Engineer: The target is a DUF2489 domain-containing protein from Leptonema illini, possibly a single domain of it: MPLKSDLPPHEAQALARKRLVQTCHDMLDGRLTFLEGTIKICSLRFDLGIQERDPDIIVFVGIDSLTDYLPPGHTHHLWDSNALKRLQPEFEREEAWAREYGTPACENLIRRFSQETGESAGNSIS

The starting nanobody, numbered sequentially along its chain: DVQLQESGGGLVQAGGSLRLSCAASGSILSLLIIGWWRQAPGKEREFVARIDENGRKRLADSVKGRFTISIDSAENTLALQMNRLKPEDTAVYYCFAFDGEKYWGQGTQVTVSS

Folding the sequences together gives this model.
Amino acid sequence: MPLKSDLPPHEAQALARKRLVQTCHDMLDGRLTFLEGTIKICSLRFDLGIQERDPDIIVFVGIDSLTDYLPPGHTHHLWDSNALKRLQPEFEREEAWAREYGTPACENLIRRFSQETGESAGNSIS
Amino acid sequence: DVQLQESGGGLVQAGGSLRLSCAASGSILSLLIIGWWRQAPGKEREFVARIDENGRKRLADSVKGRFTISIDSAENTLALQMNRLKPEDTAVYYCFAFDGEKYWGQGTQVTVSS
Repeated sequence: MPLKSDLPPHEAQALARKRLVQTCHDMLDGRLTFLEGTIKICSLRFDLGIQERDPDIIVFVGIDSLTDYLPPGHTHHLWDSNALKRLQPEFEREEAWAREYGTPACENLIRRFSQETGESAGNSIS
Repeated sequence: DVQLQESGGGLVQAGGSLRLSCAASGSILSLLIIGWWRQAPGKEREFVARIDENGRKRLADSVKGRFTISIDSAENTLALQMNRLKPEDTAVYYCFAFDGEKYWGQGTQVTVSS
């Protein structure tokens, strides 16, 4: 039973960094909520080749830690729809906070990890 | 390793006020998020208020307008000013901090009699 995810370390890191940048763009552009994007960012963090307490990644560890009382989106099919509806105000309030708190870190991560071939690296810098 | 110690709990009549304090073993300003949760008997722990590293505050709807959260950097303490207290505010109040990991205090009892 071979593991197909055993890429060489440099390739795995480059792939994780590319996925991180795409996730951050999706969050900023509204294609992905910050609560869901946080889960993706946290899942990638051990493959990024960065320090354990990276100042931008730790923001998302914080968002995840403070909002983990809400059912994550991938489990919503396991919940009663009325129960999820009753939680909607808390989802909205935490999403609003997560976007405000996490936007600078998303922008930093994009800047830090868009160093590949120089394509479109600076189009969102102000 | 952050150690947190709450103080200021006690018994108060409905409509009264209390001020809770939380002392931290390291500089509070070096923490990413600091705040308060509470737990009433037979209930799950409930968010009350927090301050993030940008100074932005969030309070639960049940306490908004009645509670105020603040940092006293000179005393290195987090405070929760609780006004117009209701019996429903009766709980053990926990200070918490986040710096990459979560840390909890031991809690302080607040009891609001009607």

Analyst: Every structure and outcome here is a computed prediction, with no laboratory measurement behind it.

Engineer: Would you expect tyrosine in place of Phe96 and glutamate in place of Asp99, both in CDR3, to loosen the binder's hold?

Analyst: Yes, the predicted hold is far looser. Phe96 originally rests against the target's Leu66, while Asp99 makes a salt bridge and a backbone hydrogen bond with the target's Arg53. The variant has no reliable placement, so neither replacement can be singled out.

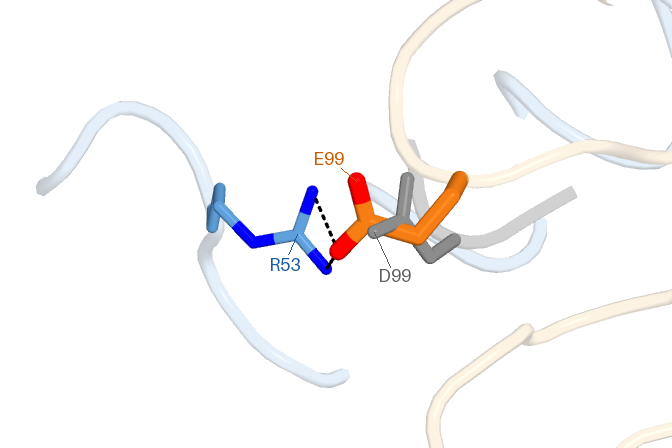
Glutamate in place of Asp99 near the target's Arg53, with the old side chain gray, the new one orange and target residues blue. Only one of the repeated predictions is pictured each time, with dashes for its possible hydrogen bonds; the text counts only contacts that most of the models share.

Engineer: Should I prioritize asparagine in place of Leu32 in CDR1, aspartate for Glu53 and asparagine for Arg56 in CDR2, and tryptophan for Phe98?

Analyst: Yes, predicted binding rises, and this design becomes the current lead. Like phenylalanine, Trp98 covers the target's Ile58, Val61, Gly62 and Ser65, but its larger ring also reaches Leu66 and can hydrogen-bond to Ser65. Asn32 trades packing on the target's Ile58 for a hydrogen bond to its Arg53. Asp53 keeps a hydrogen bond to the target's Tyr101, and Asn56 still touches its Glu100, without arginine's salt bridge. Tryptophan plausibly helps, but the replacements share the credit.

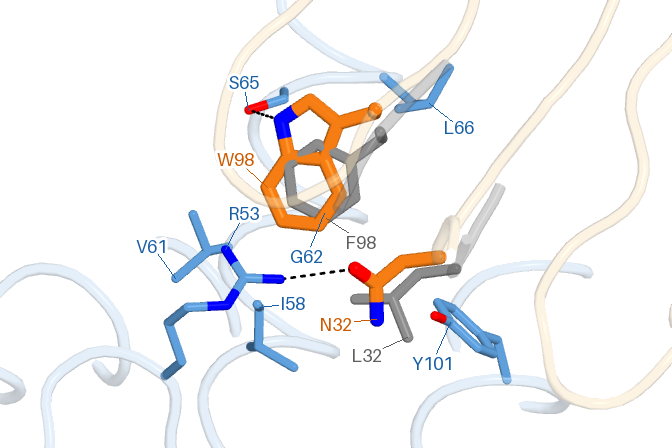
Tryptophan in place of Phe98 and asparagine in place of Leu32, with target residues including Arg53, Ile58, Ser65 and Leu66.

Engineer: Is binding impaired by threonine in place of Asp53 and histidine in place of Asn56?

Analyst: Yes, severely, the prediction says. Thr53 loses the hydrogen bond to the target's Tyr101, and His56 hardly reaches its Glu100. A carboxylate probably suits that tyrosine's hydroxyl better.

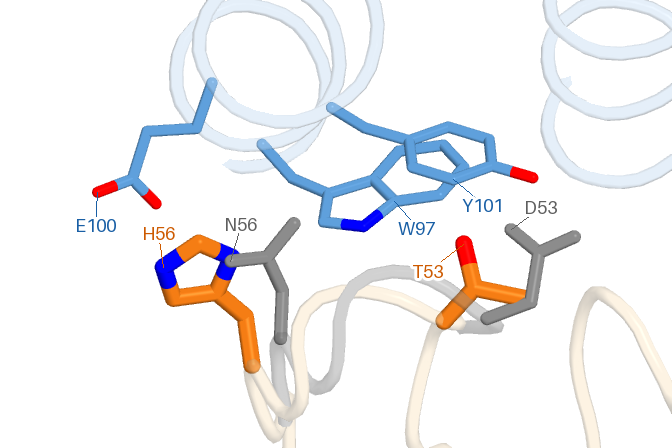
Histidine in place of Asn56 and threonine in place of Asp53, beside the target's Trp97, Glu100 and Tyr101.

Engineer: Would aspartate in place of Arg50 and tyrosine in place of Asp52, both in CDR2, loosen the hold?

Analyst: Yes, it loosens in the model. Arg50 lies along the target's Leu66 and Trp97 and pairs with its Glu94, whereas the short, acidic Asp50 only grazes Leu66. Tyr52 packs against the target's Trp97 and Tyr101 but lacks aspartate's hydrogen bond to Trp97.

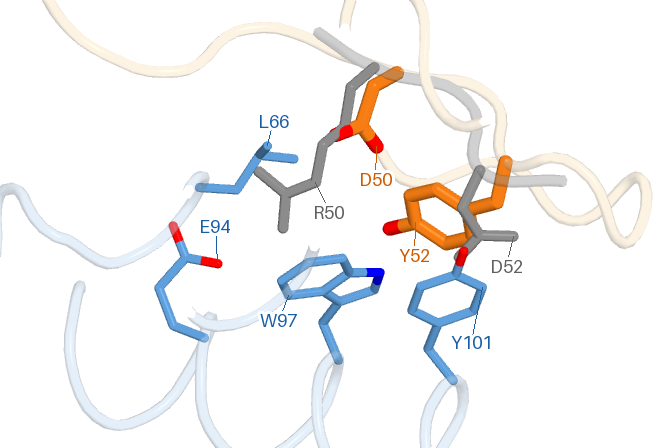
Tyrosine in place of Asp52 and aspartate in place of Arg50, with the target's Leu66, Glu94, Trp97 and Tyr101.

Engineer: Should I prioritize glutamate in place of Asp99 with alanine in place of Lys102?

Analyst: No, expected binding falls sharply. Glu99 retains the backbone hydrogen bond to the target's Arg53, but alanine gives up lysine's bonds to the target's Ser65 backbone and Asp68. That loss may matter, though Glu99 appears in an earlier setback too.

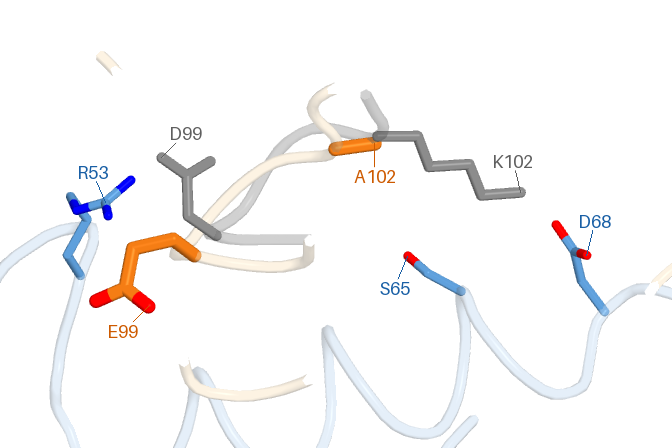
Glutamate in place of Asp99 and alanine in place of Lys102, near the target's Arg53, Ser65 and Asp68.

Engineer: Is binding impaired by tyrosine in place of Asp52 and histidine in place of Arg58?

Analyst: Yes, the predicted loss is large. In the current lead, both original residues contact the target's Trp97, and Arg58 pairs with its Glu100. Histidine is shorter and mostly uncharged, but this variant's position is too uncertain to read new contacts.

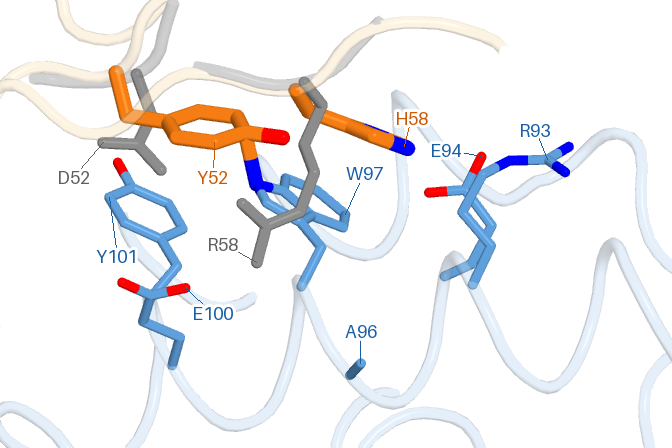
Histidine in place of Arg58 and tyrosine in place of Asp52, with target residues including Trp97, Glu100 and Tyr101.

Engineer: Would you expect isoleucine in place of Asp53 and tryptophan in place of Asp99 to loosen the hold?

Analyst: Yes, considerably, by the prediction. The hydrogen bonds to the target's Tyr101 and Arg53 both disappear, and the new side chains scarcely meet those residues. Hydrophobic bulk seems a poor substitute at these polar contacts.

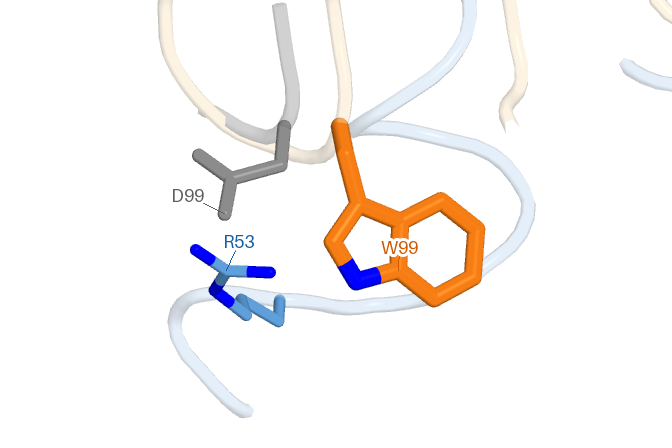
Tryptophan in place of Asp99, near the target's Arg53.

Engineer: Should I prioritize serine in place of Trp98 with alanine in place of Gly100?

Analyst: No, modelled binding drops steeply. No dependable arrangement emerges. The binder's Gly100 only brushes the target's Arg53, so I suspect the loss of tryptophan's broad cover of the helix, although alanine could also restrict the loop.

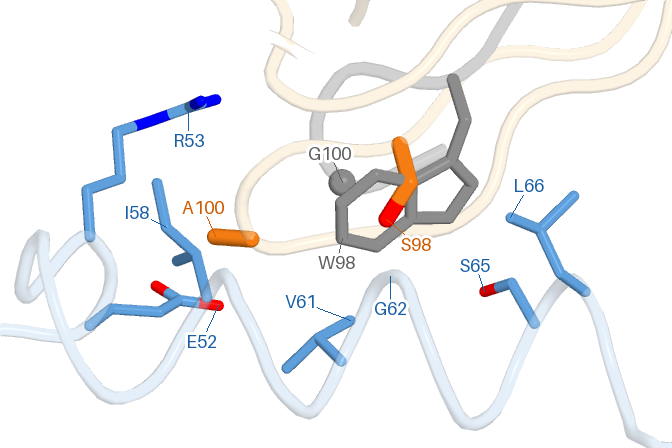
Serine in place of Trp98 and alanine in place of Gly100, with target residues including Arg53, Ile58, Ser65 and Leu66.

Engineer: Is binding impaired by tyrosine in place of Asn32 and glycine in place of Asp52?

Analyst: Yes, it is predicted to suffer badly. Tyr32 exchanges the hydrogen bond to the target's Arg53 for packing on its Ile58. Glycine has no side chain to bond with the target's Trp97 and keeps little contact with its Tyr101.

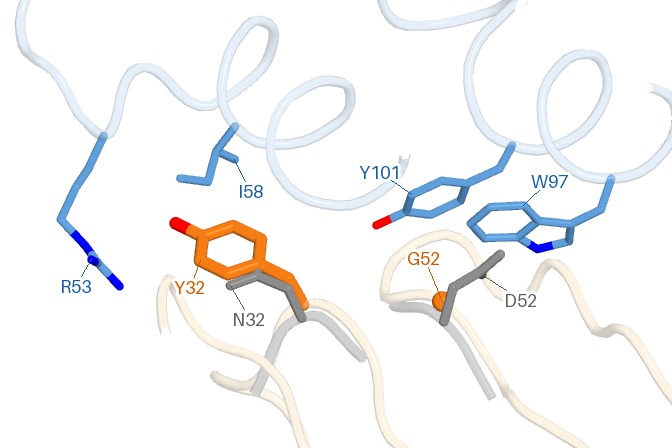
Tyrosine in place of Asn32 and glycine in place of Asp52, beside the target's Arg53, Ile58, Trp97 and Tyr101.

Engineer: Would phenylalanine in place of Ile33 and isoleucine in place of Arg50 loosen the hold?

Analyst: No, the computed hold is about the same, and the current lead stays. Phe33 keeps isoleucine's contacts with the target's Gly62, Leu66 and Trp97 and adds Tyr101. Ile50 retains only the target's Leu66, losing Trp97 and the Glu94 salt bridge. Asp52's hydrogen bond goes too, so extra aromatic packing may be offsetting the losses.

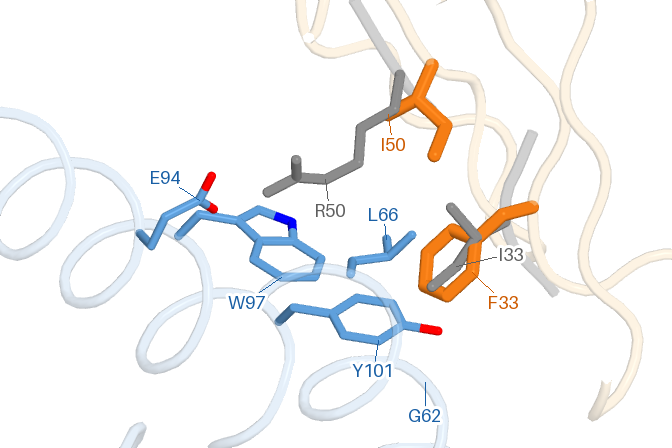
Phenylalanine in place of Ile33 and isoleucine in place of Arg50, with the target's Gly62, Leu66, Glu94, Trp97 and Tyr101.

Engineer: Should I prioritize aspartate in place of Asn32, tyrosine for Arg50, alanine for Asp52 and glutamate for Asn56?

Analyst: No, predicted binding falls a long way. The model cannot place this design with confidence. It removes the side chains bonding to the target's Glu94 and Trp97, and might bring an acid up against its Glu100, but the cause is unresolved.

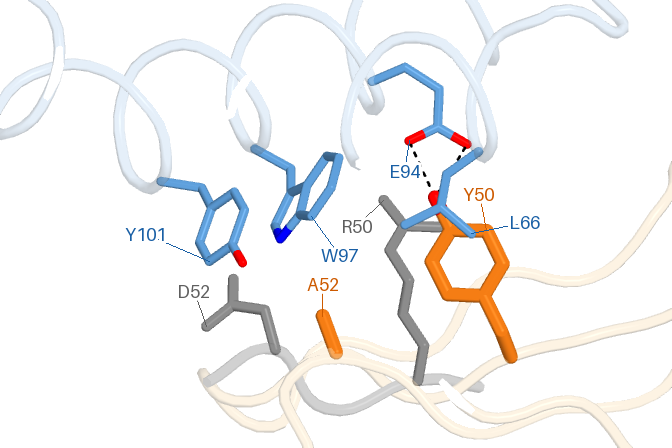
Tyrosine in place of Arg50 and alanine in place of Asp52, with the target's Leu66, Glu94, Trp97 and Tyr101.

Engineer: Is binding impaired by valine in place of Ile34, alanine for Asn54, arginine for Asn56 and phenylalanine for Trp98?

Analyst: Yes, heavily, in the model. Arg56 regains its salt bridge with the target's Glu100, but Phe98 loses the target's Ile58, Leu66 and the Ser65 hydrogen bond. Both Asn54's packing and Asp53's hydrogen bond to the target's Tyr101 vanish. Position 34 has no stable contact either way.

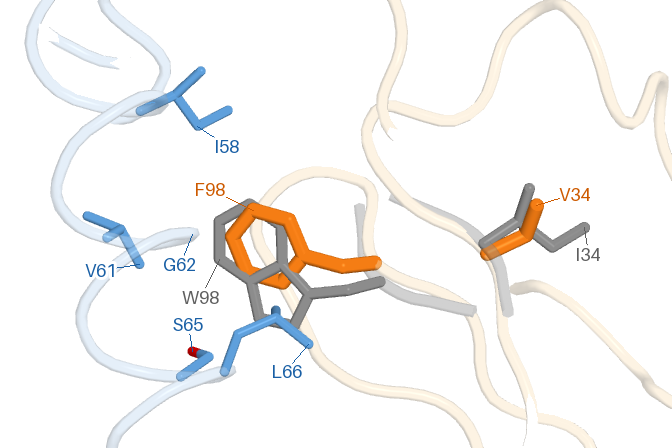
Phenylalanine in place of Trp98 and valine in place of Ile34, with the target's Ile58, Val61, Gly62, Ser65 and Leu66.

Engineer: Would you expect phenylalanine in place of Asp53 and glutamate in place of Gly100 to loosen the hold?

Analyst: Yes, I'd expect it to be much looser. Phenylalanine cannot reproduce the hydrogen bond to the target's Tyr101, and losing glycine may strain CDR3. Both are inferences, since no trustworthy complex emerges.

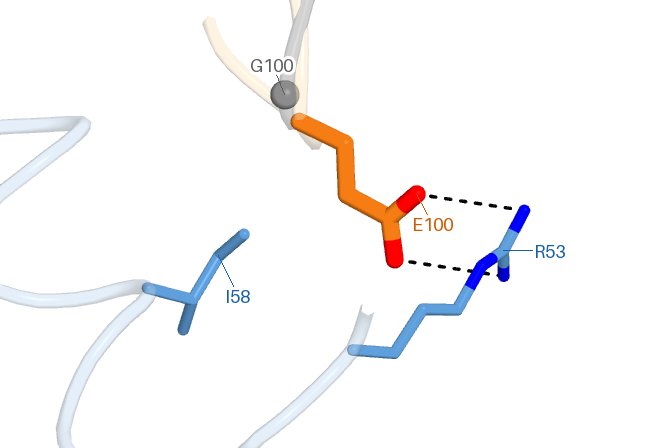
Glutamate in place of Gly100, near the target's Arg53 and Ile58.

Engineer: Should I prioritize valine in place of Asp52 with phenylalanine in place of Trp98?

Analyst: No, computed binding is far weaker. Val52 still touches the target's Tyr101 but cannot hydrogen-bond to its Trp97. Phe98 covers much of the same helix, yet misses the target's Leu66 and the bond to Ser65. Nonpolar packing alone seems insufficient here.

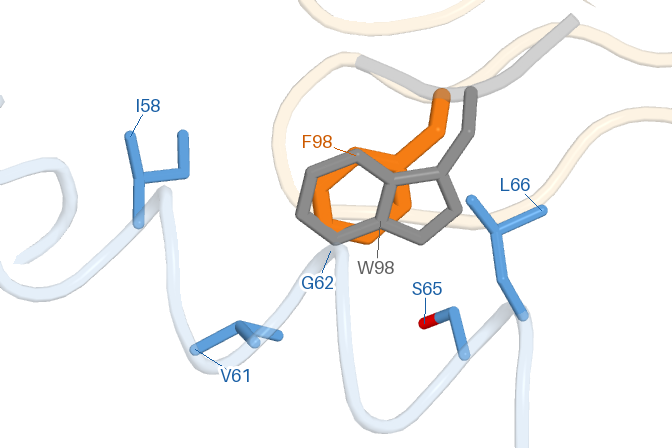
Phenylalanine in place of Trp98, against the target's Ile58, Val61, Gly62, Ser65 and Leu66.

Engineer: Is binding impaired by methionine in place of Arg50 and lysine in place of Arg58?

Analyst: Yes, the modelled decline is large. The arginines flank the target's Trp97 and pair with its Glu94 and Glu100. Lysine keeps the charge but lacks arginine's flat end group, which might matter, though the variant's placement is too uncertain to tell.

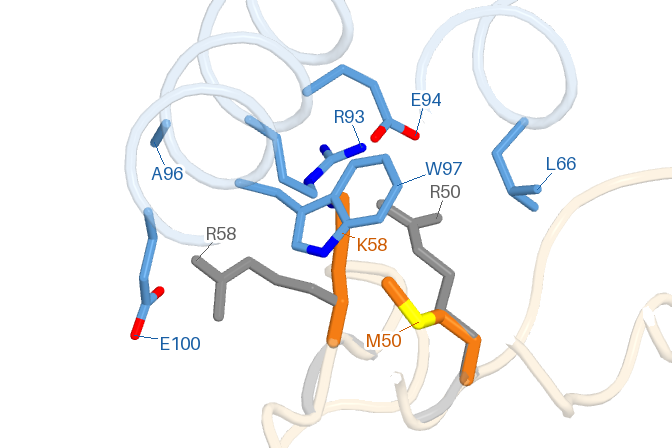
Lysine in place of Arg58 and methionine in place of Arg50, laid onto the earlier design's pose near the target's Glu94, Trp97 and Glu100.

Engineer: Would tryptophan in place of Arg50, methionine for Asn54, alanine for Arg58 and valine for Trp98 loosen the hold?

Analyst: Yes, drastically, according to the prediction. No convincing fit appears. Losing both arginines and shrinking the ring at 98 probably undermines contact with both target helices at once.

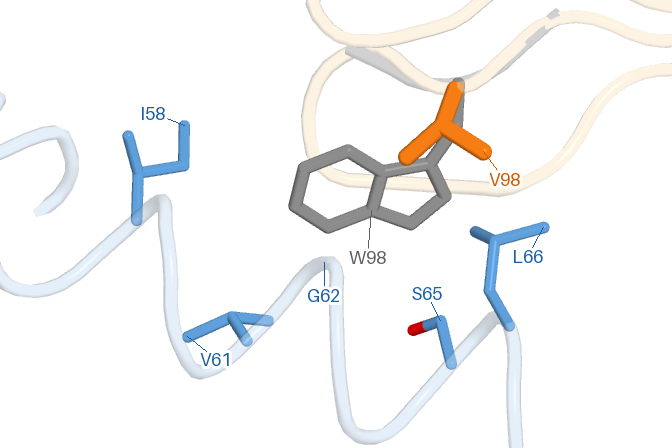
Valine in place of Trp98, laid onto the earlier design's pose beside the target's Ile58, Val61, Gly62, Ser65 and Leu66.

Engineer: Should I prioritize serine in place of Leu29 in CDR1 and aspartate in place of Glu101 in CDR3?

Analyst: Yes, predicted binding rises, and this becomes the current lead. Neither position consistently touches the target before or after, so contacts don't explain the gain. An effect on loop shape is possible.

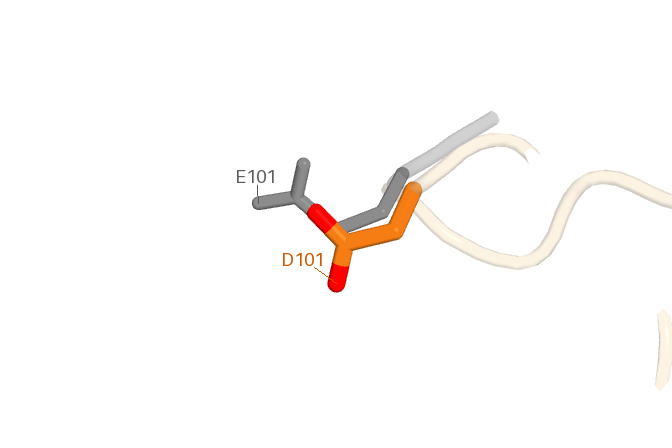
Aspartate in place of the binder's Glu101, with no target residue close enough to draw.

Engineer: Is binding impaired by valine in place of Ile34 and glycine in place of Asn54?

Analyst: Not at all; it is predicted to improve, and both replacements are kept. Position 34 still makes no lasting contact, and Gly54 gives up most of asparagine's packing on the target's Tyr101. The contacts offer no explanation, though glycine might ease the CDR2 turn.

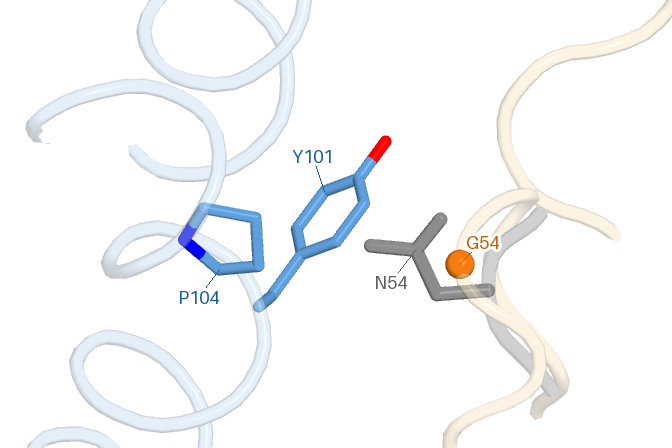
Glycine in place of Asn54, near the target's Tyr101 and Pro104.

Engineer: Which design is best overall?

Analyst: That one, with a confidently modelled interface and far better predicted binding than the start. It carries Ser29, Asn32, Val34, Asp53, Gly54, Asn56, Trp98 and Asp101.

Its sequence: DVQLQESGGGLVQAGGSLRLSCAASGSISSLNIVGWWRQAPGKEREFVARIDDGGNKRLADSVKGRFTISIDSAENTLALQMNRLKPEDTAVYYCFAWDGDKYWGQGTQVTVSS

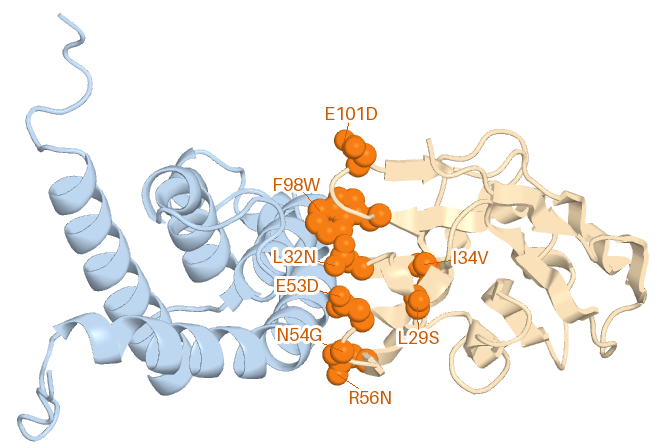
The final complex, with the target pale blue, the binder pale orange and side chains that differ from the start as orange spheres.

Engineer: What does this target want from a binder?

Analyst: The predictions favor a large aromatic hydrogen-bond donor, Trp98, over the target's helix from Ile58 to Ser65, with the binder's hydrophobic Ile33, Trp37 and Phe96 around the target's Leu66. On the other helix, they favor Asp52 and Asp53 hydrogen-bonding to the target's Trp97 and Tyr101, and Asn56 against its Glu100. The binder's Arg50 supplies packing and a salt bridge to the target's Glu94, though isoleucine there is tolerated alongside Phe33. The binder's Asp99 holds the target's Arg53 through a backbone hydrogen bond.

They disfavor shrinking the binder's Trp98, replacing its aspartates at 52, 53 and 99, or changing its Arg58, Gly100 or Lys102. Every design tests several replacements together, so these preferences are inferred from combinations.